Substitutions in a Minibinder Against a Thioredoxin-like Fold Domain

The target is a thioredoxin-like fold domain-containing protein from Dehalococcoidia bacterium.

Target sequence: MAQRELYLYVVDGCETCQRARARLESCKTIAARGTLVVRSLSEPSTKRPAALVGVPSVMLEGEIIAMGTPDCCAVGALLAAMDRE

Starting binder sequence: HNNIYISAKEFKEEMGLSPKELRKIIKKSPKEARELYELWESGKISDDETMIRLQKEFVKASLKEKIKLALAIIAFGALFLLSGNDYYFYFDFN

Here is the predicted structure of the unmutated complex.
């Protein structure tokens, strides 16, 4: 099975970002199919993707697939659908 | 560089704009943002889906349109604070 990396982009001091992080880190359907990698734009070394305008954002394979406090089930369903192809 | 970092909450607080004024800003924005506004207002797409689509339009737009779309995105962000979604925006105009 392909192991997919989801990038969660956040900034320091962003309450919505922390809620999104906590939700996604606890999401069993994501953990079963991929790895959540949290990237903070507050760190100078973090390279910002060209597609990124807002945070919190979830990026998969160069595409923004969710923002705000995403529904864990929706993200998990997307990953499951990608695995069936 | 030409990078602008804007909190939707700070923008709303500093500008003091009402929801009606924010909607007026969006209604004067490019067609793509106005169309997304209609979908969002009618309940057909969520706050998050609206923002995802706005980001895609911003990325592919010309510089002149990027400026107009950035204003629209900030106005949407301020409206979405009512739903408890606080967005932080990073605009790259290069």
């Amino acid at each position: 099975m392909a192991q997919r990396e989801l990038y969660l982009y956040v900034v320091d001091g962003c309450e919505t970002c922390q809620r999104a992080r906590a939700r996604l880190e606890s999401c069993k359907t994501i953990a079963a199919r991929g790895t959540l990698v949290v990237r903070s734009l507050s760190e100078p070394s973090t390279k910002r993707p060209a597609a990124l305008v807002g945070v919190p954002s979830v990026m998969l394979e160069g595409e923004i697939i969710a923002m705000g406090t995403p529904d864990c089930c929706a993200v998990g369903a997307l990953l499951a659908a990608m695995d069936r192809e | 560089h030409n990078n602008i970092y804007i909190s939707a909450k700070e923008f709303k607080e500093e500008m003091g704009l009402s929801p009606k004024e924010l909607r007026k800003i969006i209604k004067k924005s490019p067609k793509e943002a106005r169309e997304l506004y209609e979908l969002w207002e009618s309940g057909k797409i969520s706050d998050d889906e609206t923002m995802i689509r706005l980001q895609k339009e911003f990325v592919k737009a010309s510089l002149k349109e990027k400026i107009k779309l950035a204003l629209a995105i900030i106005a949407f962000g301020a409206l979405f604070l009512l739903s408890g979604n606080d967005y932080y925006f990073y605009f790259d105009f290069n």

Every structure and every binding effect described here is computed; nothing has been measured.

1. Would changing D to N at position 86 hurt the binder's grip on the target? No, binding is predicted to hold steady, so the working design stays as it is. Residue 86 lies in the loop before the binder's second strand, where its backbone hydrogen-bonds to target T16. N86 keeps that bond. The side chain loses its negative charge, but the bond belongs to the backbone, which probably explains the small effect. Elsewhere, binder Y5 loses its contact with target V11, at no clear predicted cost.

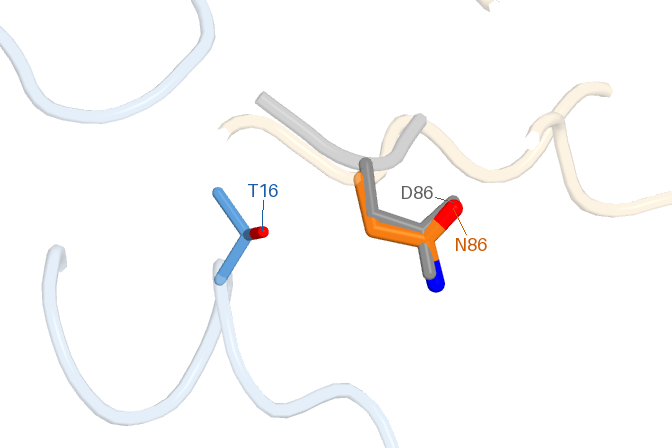
Close-up of D86N with target residue T16; the old side chain is gray, the new one orange and the target blue. Each close-up shows one of several predicted models, with close polar atoms joined by dashes; a bond that most other predictions lack is treated as absent in the text.

2. Choose one label for N to S at position 85: beneficial, detrimental, or neutral. Neutral, by prediction, and the substitution is not carried forward. This is the loop residue next door. N85 only grazes target T16 and T69, and the smaller S85 has no lasting contact with the target at all. Binder I73 meanwhile gains a contact with target V53. With so little touching at position 85 to begin with, there is probably little to lose.

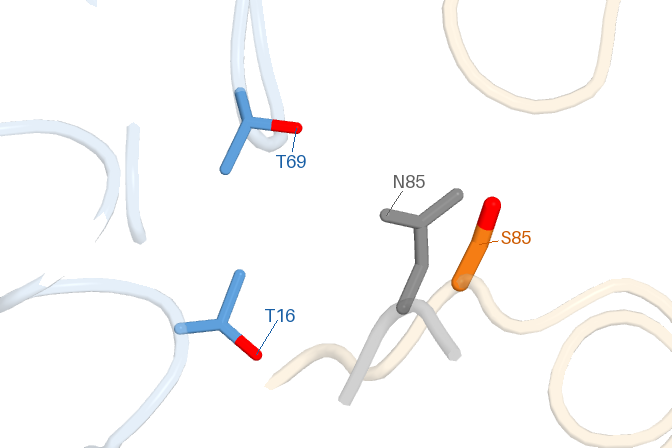
Close-up of N85S with target residues T16 and T69.

3. Does F to L at position 91 help or hurt? Neither: predicted binding is about the same, and F91 stays. This residue is in the binder's second strand, where the F ring rests against target V53. L91 makes only a light contact there. Both side chains are hydrophobic, so the swap keeps the character of the contact while shrinking it, and this may be why the mutant holds level.

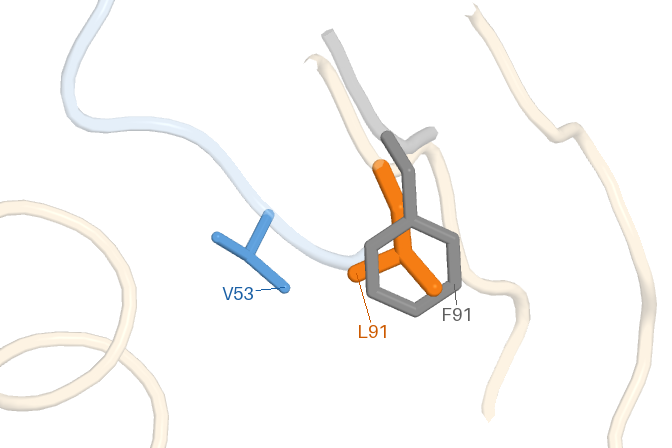
Close-up of F91L with target residue V53.

4. Give a verdict on Y to F at position 90: tighter, looser, or same binding? Tighter, the model predicts, and F90 joins the working design. Y90, also in the second strand, sits against target R48 while its backbone pairs with the backbone of V53. F90 keeps both contacts and adds V11, L41 and V55. The substitution removes only a hydroxyl group, and a plain hydrophobic ring probably suits those three hydrophobic neighbors better than one carrying a polar group.

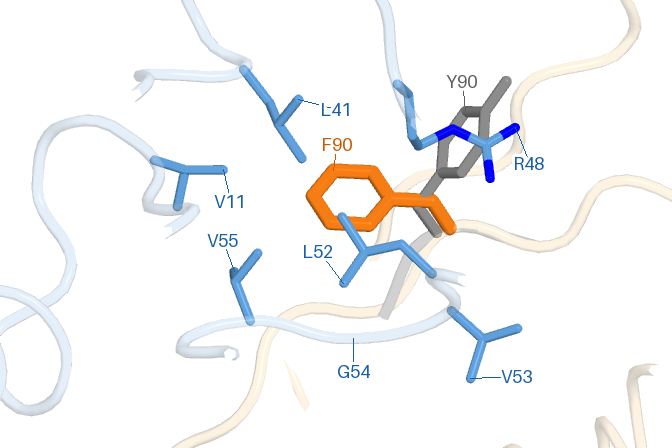
Close-up of Y90F with target residues V11, L41, R48, L52, V53, G54 and V55.

5. Is the mutant with F to D at position 58 and G to M at position 84 going to bind the target worse? Yes, far worse by prediction, and neither substitution is kept. In the working design, F58 on helix 4 lies against target V53, and the backbone of loop residue G84 hydrogen-bonds to target R19. The double mutant has no reliable predicted placement on the target, so its new contacts can't be read. Putting a negative charge where F58 meets a hydrophobic residue is a plausible source of trouble, but the two changes came together and the blame can't be divided.

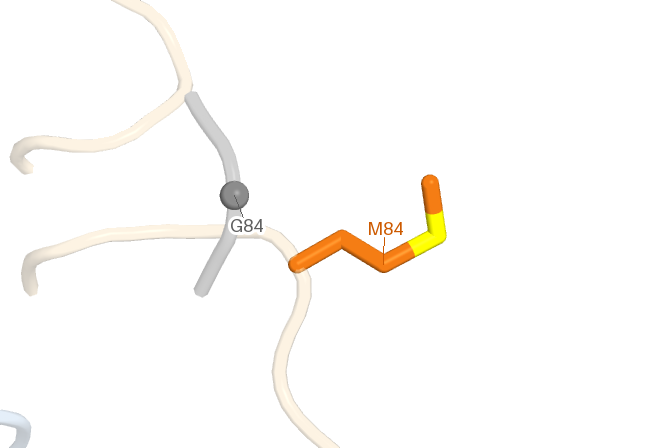
Close-up of G84M, laid onto the earlier design's pose; no target residue is close enough to be drawn.

6. Would changing K to L at position 56 hurt the grip? No, binding is expected to stay about level, and K56 remains. On helix 4, K56 forms a salt bridge with target E63. L56 can't, having no charge, and it finds no lasting contact of its own. Losing an ion pair without a predicted penalty suggests that this one contributes little, perhaps because both charges can interact with water instead.

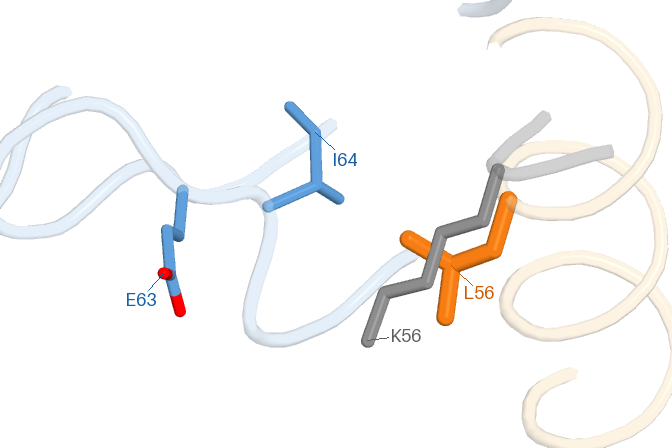
Close-up of K56L with target residues E63 and I64.

7. Choose one label for D to S at position 48: beneficial, detrimental, or neutral. Beneficial, according to the prediction, and S48 enters the working design. D48, on helix 4, rests against target M67. S48 instead uses its side chain to hydrogen-bond to the backbone of M67. A small, uncharged polar group may simply fit better here than a negative charge. The neighbors adjust too: binder I52 gains a contact with target I65, while the side chain of binder Q55 trades its hydrogen bond to V53's backbone for one to A51's and moves off M67.

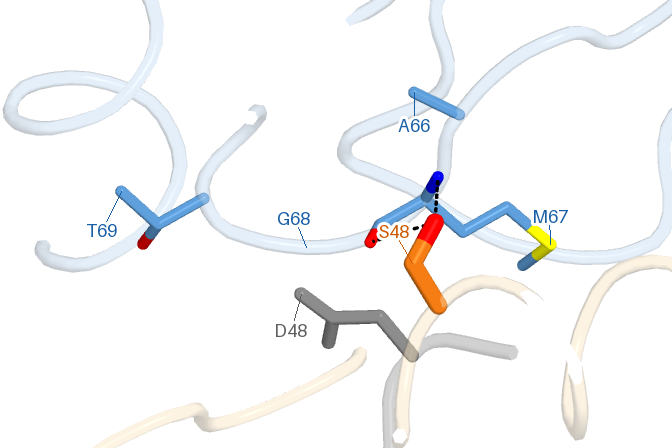
Close-up of D48S with target residues A66, M67, G68 and T69.

8. Does F to W at position 89 help or hurt? It hurts: binding is predicted to be weaker, and F89 stays. In the second strand, F89 makes only slight contact with target V53 and G54. W89 lies firmly against both and reaches M67 as well, and binder Q55 regains side-chain hydrogen bonds to the backbones of V53 and G54 while leaving A51. On contacts alone this mutant looks richer, so they don't explain the loss. The larger ring may be costly to accommodate, but that is a guess.

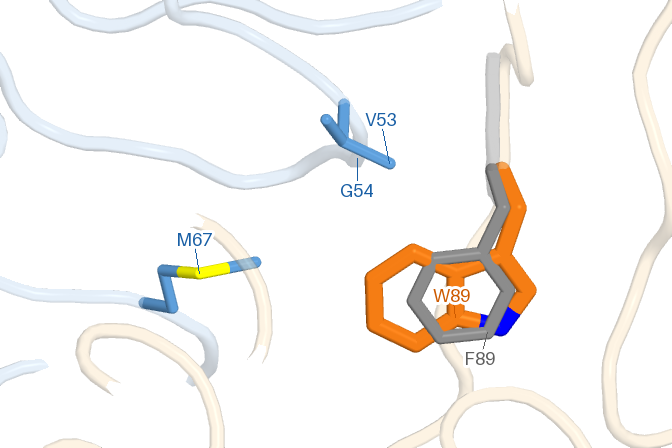
Close-up of F89W with target residues V53, G54 and M67.

9. Give a verdict on I to L at position 74: tighter, looser, or same binding? Tighter, by prediction, and L74 is carried forward. Yet this helix 5 residue has no lasting contact with the target before or after the change. What shifts is elsewhere: the side chain of Q55 now hydrogen-bonds to the backbones of V53 and G54 rather than A51, and F89 settles against V53. I and L are equally hydrophobic in character but differ in shape, so the effect may pass through the binder's own packing. The contacts can't confirm it.

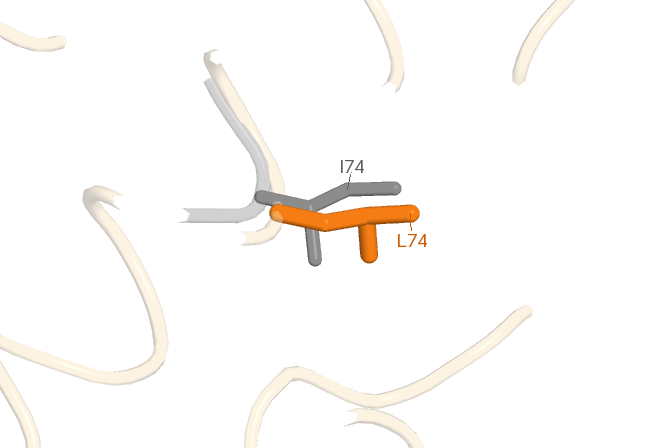
Close-up of I74L; no target residue is close enough to be drawn.

10. Is the mutant that returns F to Y at position 90 going to bind the target worse? Yes, the prediction is weaker binding, and F90 stays. Y90 keeps its contact with R48 and its backbone pairing with V53, but gives up V11, L41 and V55. The side chain of binder N3 also loses its hydrogen bond to the backbone of L41. This mirrors the earlier gain at this position, and again suggests that the hydroxyl is unwelcome beside hydrophobic target residues.

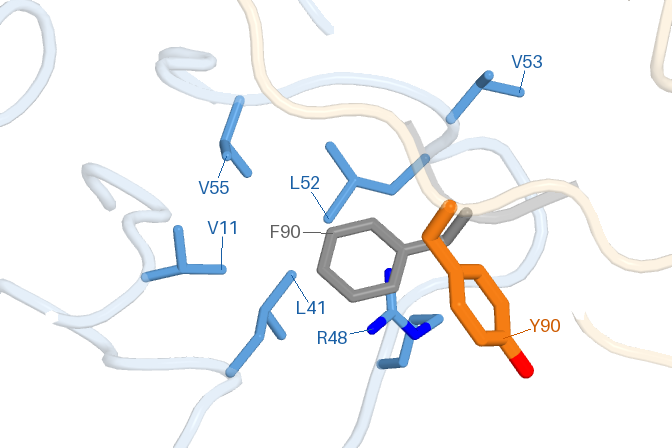
Close-up of F90Y with target residues V11, L41, R48, L52, V53 and V55.

11. Would changing N to Y at position 3 together with F to V at position 89 hurt the grip? Yes, it would weaken binding severely, the model predicts, and the working design is unchanged. N3, in the first strand, hydrogen-bonds through its side chain to the backbone of target L41, and F89 sits against V53 and G54. The mutant has no trustworthy predicted pose, so there are no new contacts to compare. Y is much bulkier than N, and V is smaller than F; either change could matter, and this pair doesn't separate them.

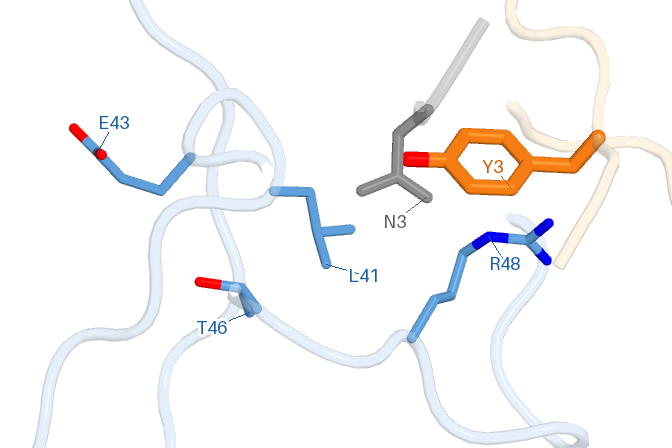
Close-up of N3Y, laid onto the earlier design's pose, with target residues L41, E43, T46 and R48.

12. Choose one label for G to L at position 84 combined with F to R at position 90: beneficial, detrimental, or neutral. Detrimental, and by a large predicted margin, so both originals stay. L84 gains a contact with target M67, but the backbone bond to R19 is gone. R90 keeps the backbone pairing with V53 and adds a side-chain hydrogen bond to the backbone of L52, yet loses V11, L41, R48 and V55. Binder I52 also leaves I65, and Y88 leaves V55. Putting a positive charge near target R48 is probably unfavorable, though the share owed to each substitution is unknown.

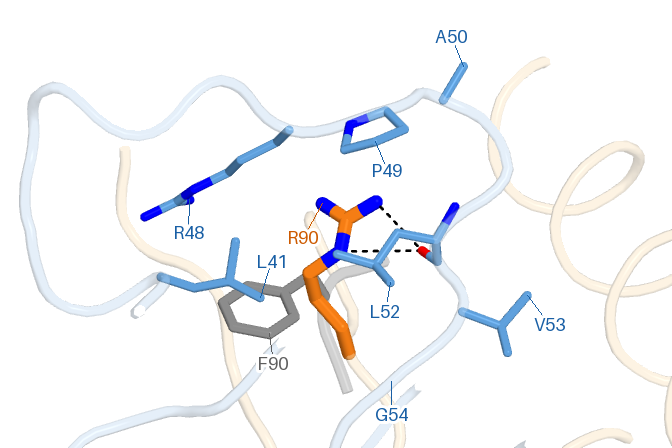
Close-up of F90R with target residues L41, R48, P49, A50, L52, V53 and G54.

13. Does D to E at position 47 help or hurt? It helps, by prediction, and E47 joins the working design. Like L74, this helix 4 residue has no lasting contact with the target in either form. E carries the same negative charge as D on a slightly longer side chain. No contact accounts for the gain, so its cause stays open.

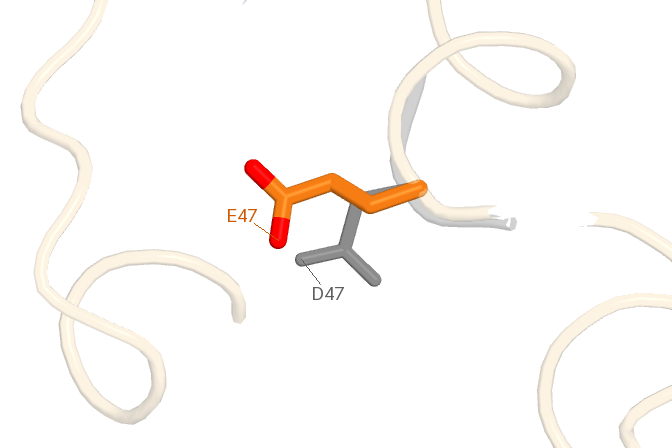
Close-up of D47E; no target residue is close enough to be drawn.

14. Give a verdict on F to Y at position 90, tried again now that E47 is in place: tighter, looser, or same binding? The same, roughly, by prediction, and F90 stays. As before, Y90 keeps R48 and the pairing with V53 but loses V11, L41 and V55, and N3 loses its bond to L41. This time the side chain of Y88 gains a hydrogen bond to the backbone of target G13, while leaving V55. That new bond may offset part of the loss. The advantage of F over Y evidently depends on the rest of the binder.

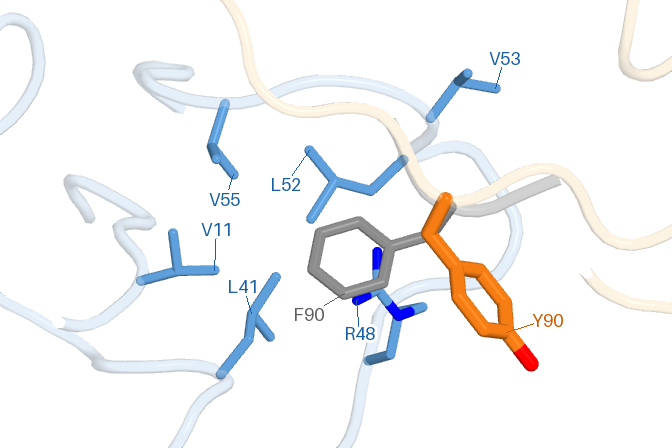
Close-up of F90Y with target residues V11, L41, R48, L52, V53 and V55.

15. Is the mutant with Q to V at position 55 and D to N at position 86 going to bind the target worse? No, better, the model predicts, and both substitutions are carried forward. V55, on helix 4, gives up Q55's side-chain hydrogen bonds to the backbones of V53 and G54 but keeps its contacts with V53 and M67. N86 retains the backbone bond to T16. Several contacts vanish elsewhere: N3 with L41, Y88 with V55, and F89 with V53. A hydrophobic side chain probably suits V53 and M67. D86N alone made no clear difference in the starting design, which points toward Q55V without proving it.

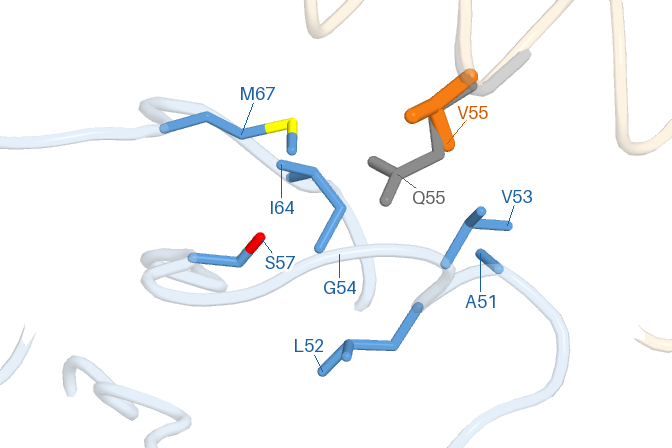
Close-up of Q55V with target residues A51, L52, V53, G54, S57, I64 and M67.

16. Would changing G to A at position 84 together with F to N at position 89 hurt the grip? Yes, predicted binding is far weaker, and the working design keeps G84 and F89. Before the change, G84's backbone bonds to R19 and F89 rests against G54. The mutant has no dependable predicted pose. Replacing a hydrophobic ring with a polar side chain may contribute, but the two effects can't be told apart.

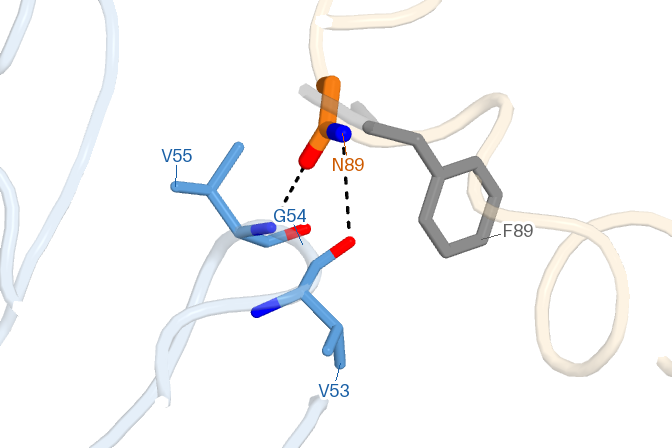
Close-up of F89N with target residues V53, G54 and V55.

The best design overall is therefore the one carrying Y90F, D48S, I74L, D47E, Q55V and D86N. Its binding is predicted to be far stronger than that of the starting design.

Final binder sequence: HNNIYISAKEFKEEMGLSPKELRKIIKKSPKEARELYELWESGKISESETMIRLVKEFVKASLKEKIKLALAILAFGALFLLSGNNYYFFFDFN

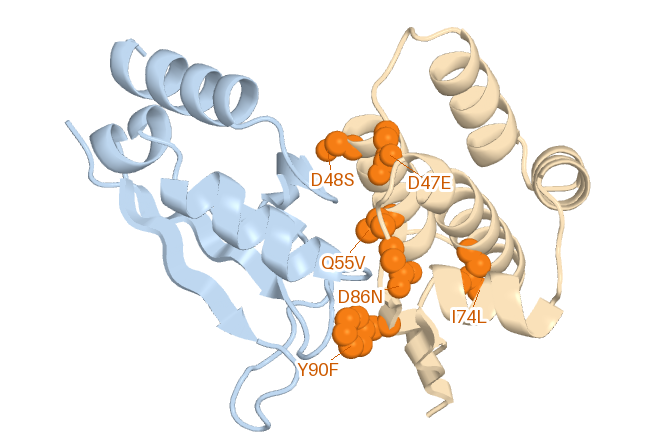
The whole final complex, with the target pale blue, the binder pale orange and the side chains that differ from the start shown as orange spheres.

What does this target want from a binder? The predictions favor two cooperating surfaces. The first is the second strand, where Y88 and F90 pair through their backbones with target V55 and V53. Position 90 favors F, whose ring meets V11, L41, R48 and V55; Y is equal or worse depending on the background, and R fared badly alongside a second change. Position 89 favors F: W is predicted to be worse, and V and N each failed in a pair. Position 91 tolerates F or L.

The second surface is helix 4, where M51, I52, V55, F58 and V59 offer hydrophobic side chains to A51, V53, I65, A66 and M67. Position 55 seems to favor V, though that gain came with D86N. Position 48 favors a small polar S, which can bond to the backbone of M67, over a charged D. A charge at position 58 looks risky, but was tried only in a pair.

In the connecting loop, G84 and N86 bond through their backbones to R19 and T16. G84 is best left alone: M, L and A all came with large predicted losses, though never by themselves. Positions 56, 85 and 86 appear forgiving. Finally, the gains at positions 47 and 74 show that residues with no lasting target contact can still matter, and that counting contacts is not enough to foresee a prediction.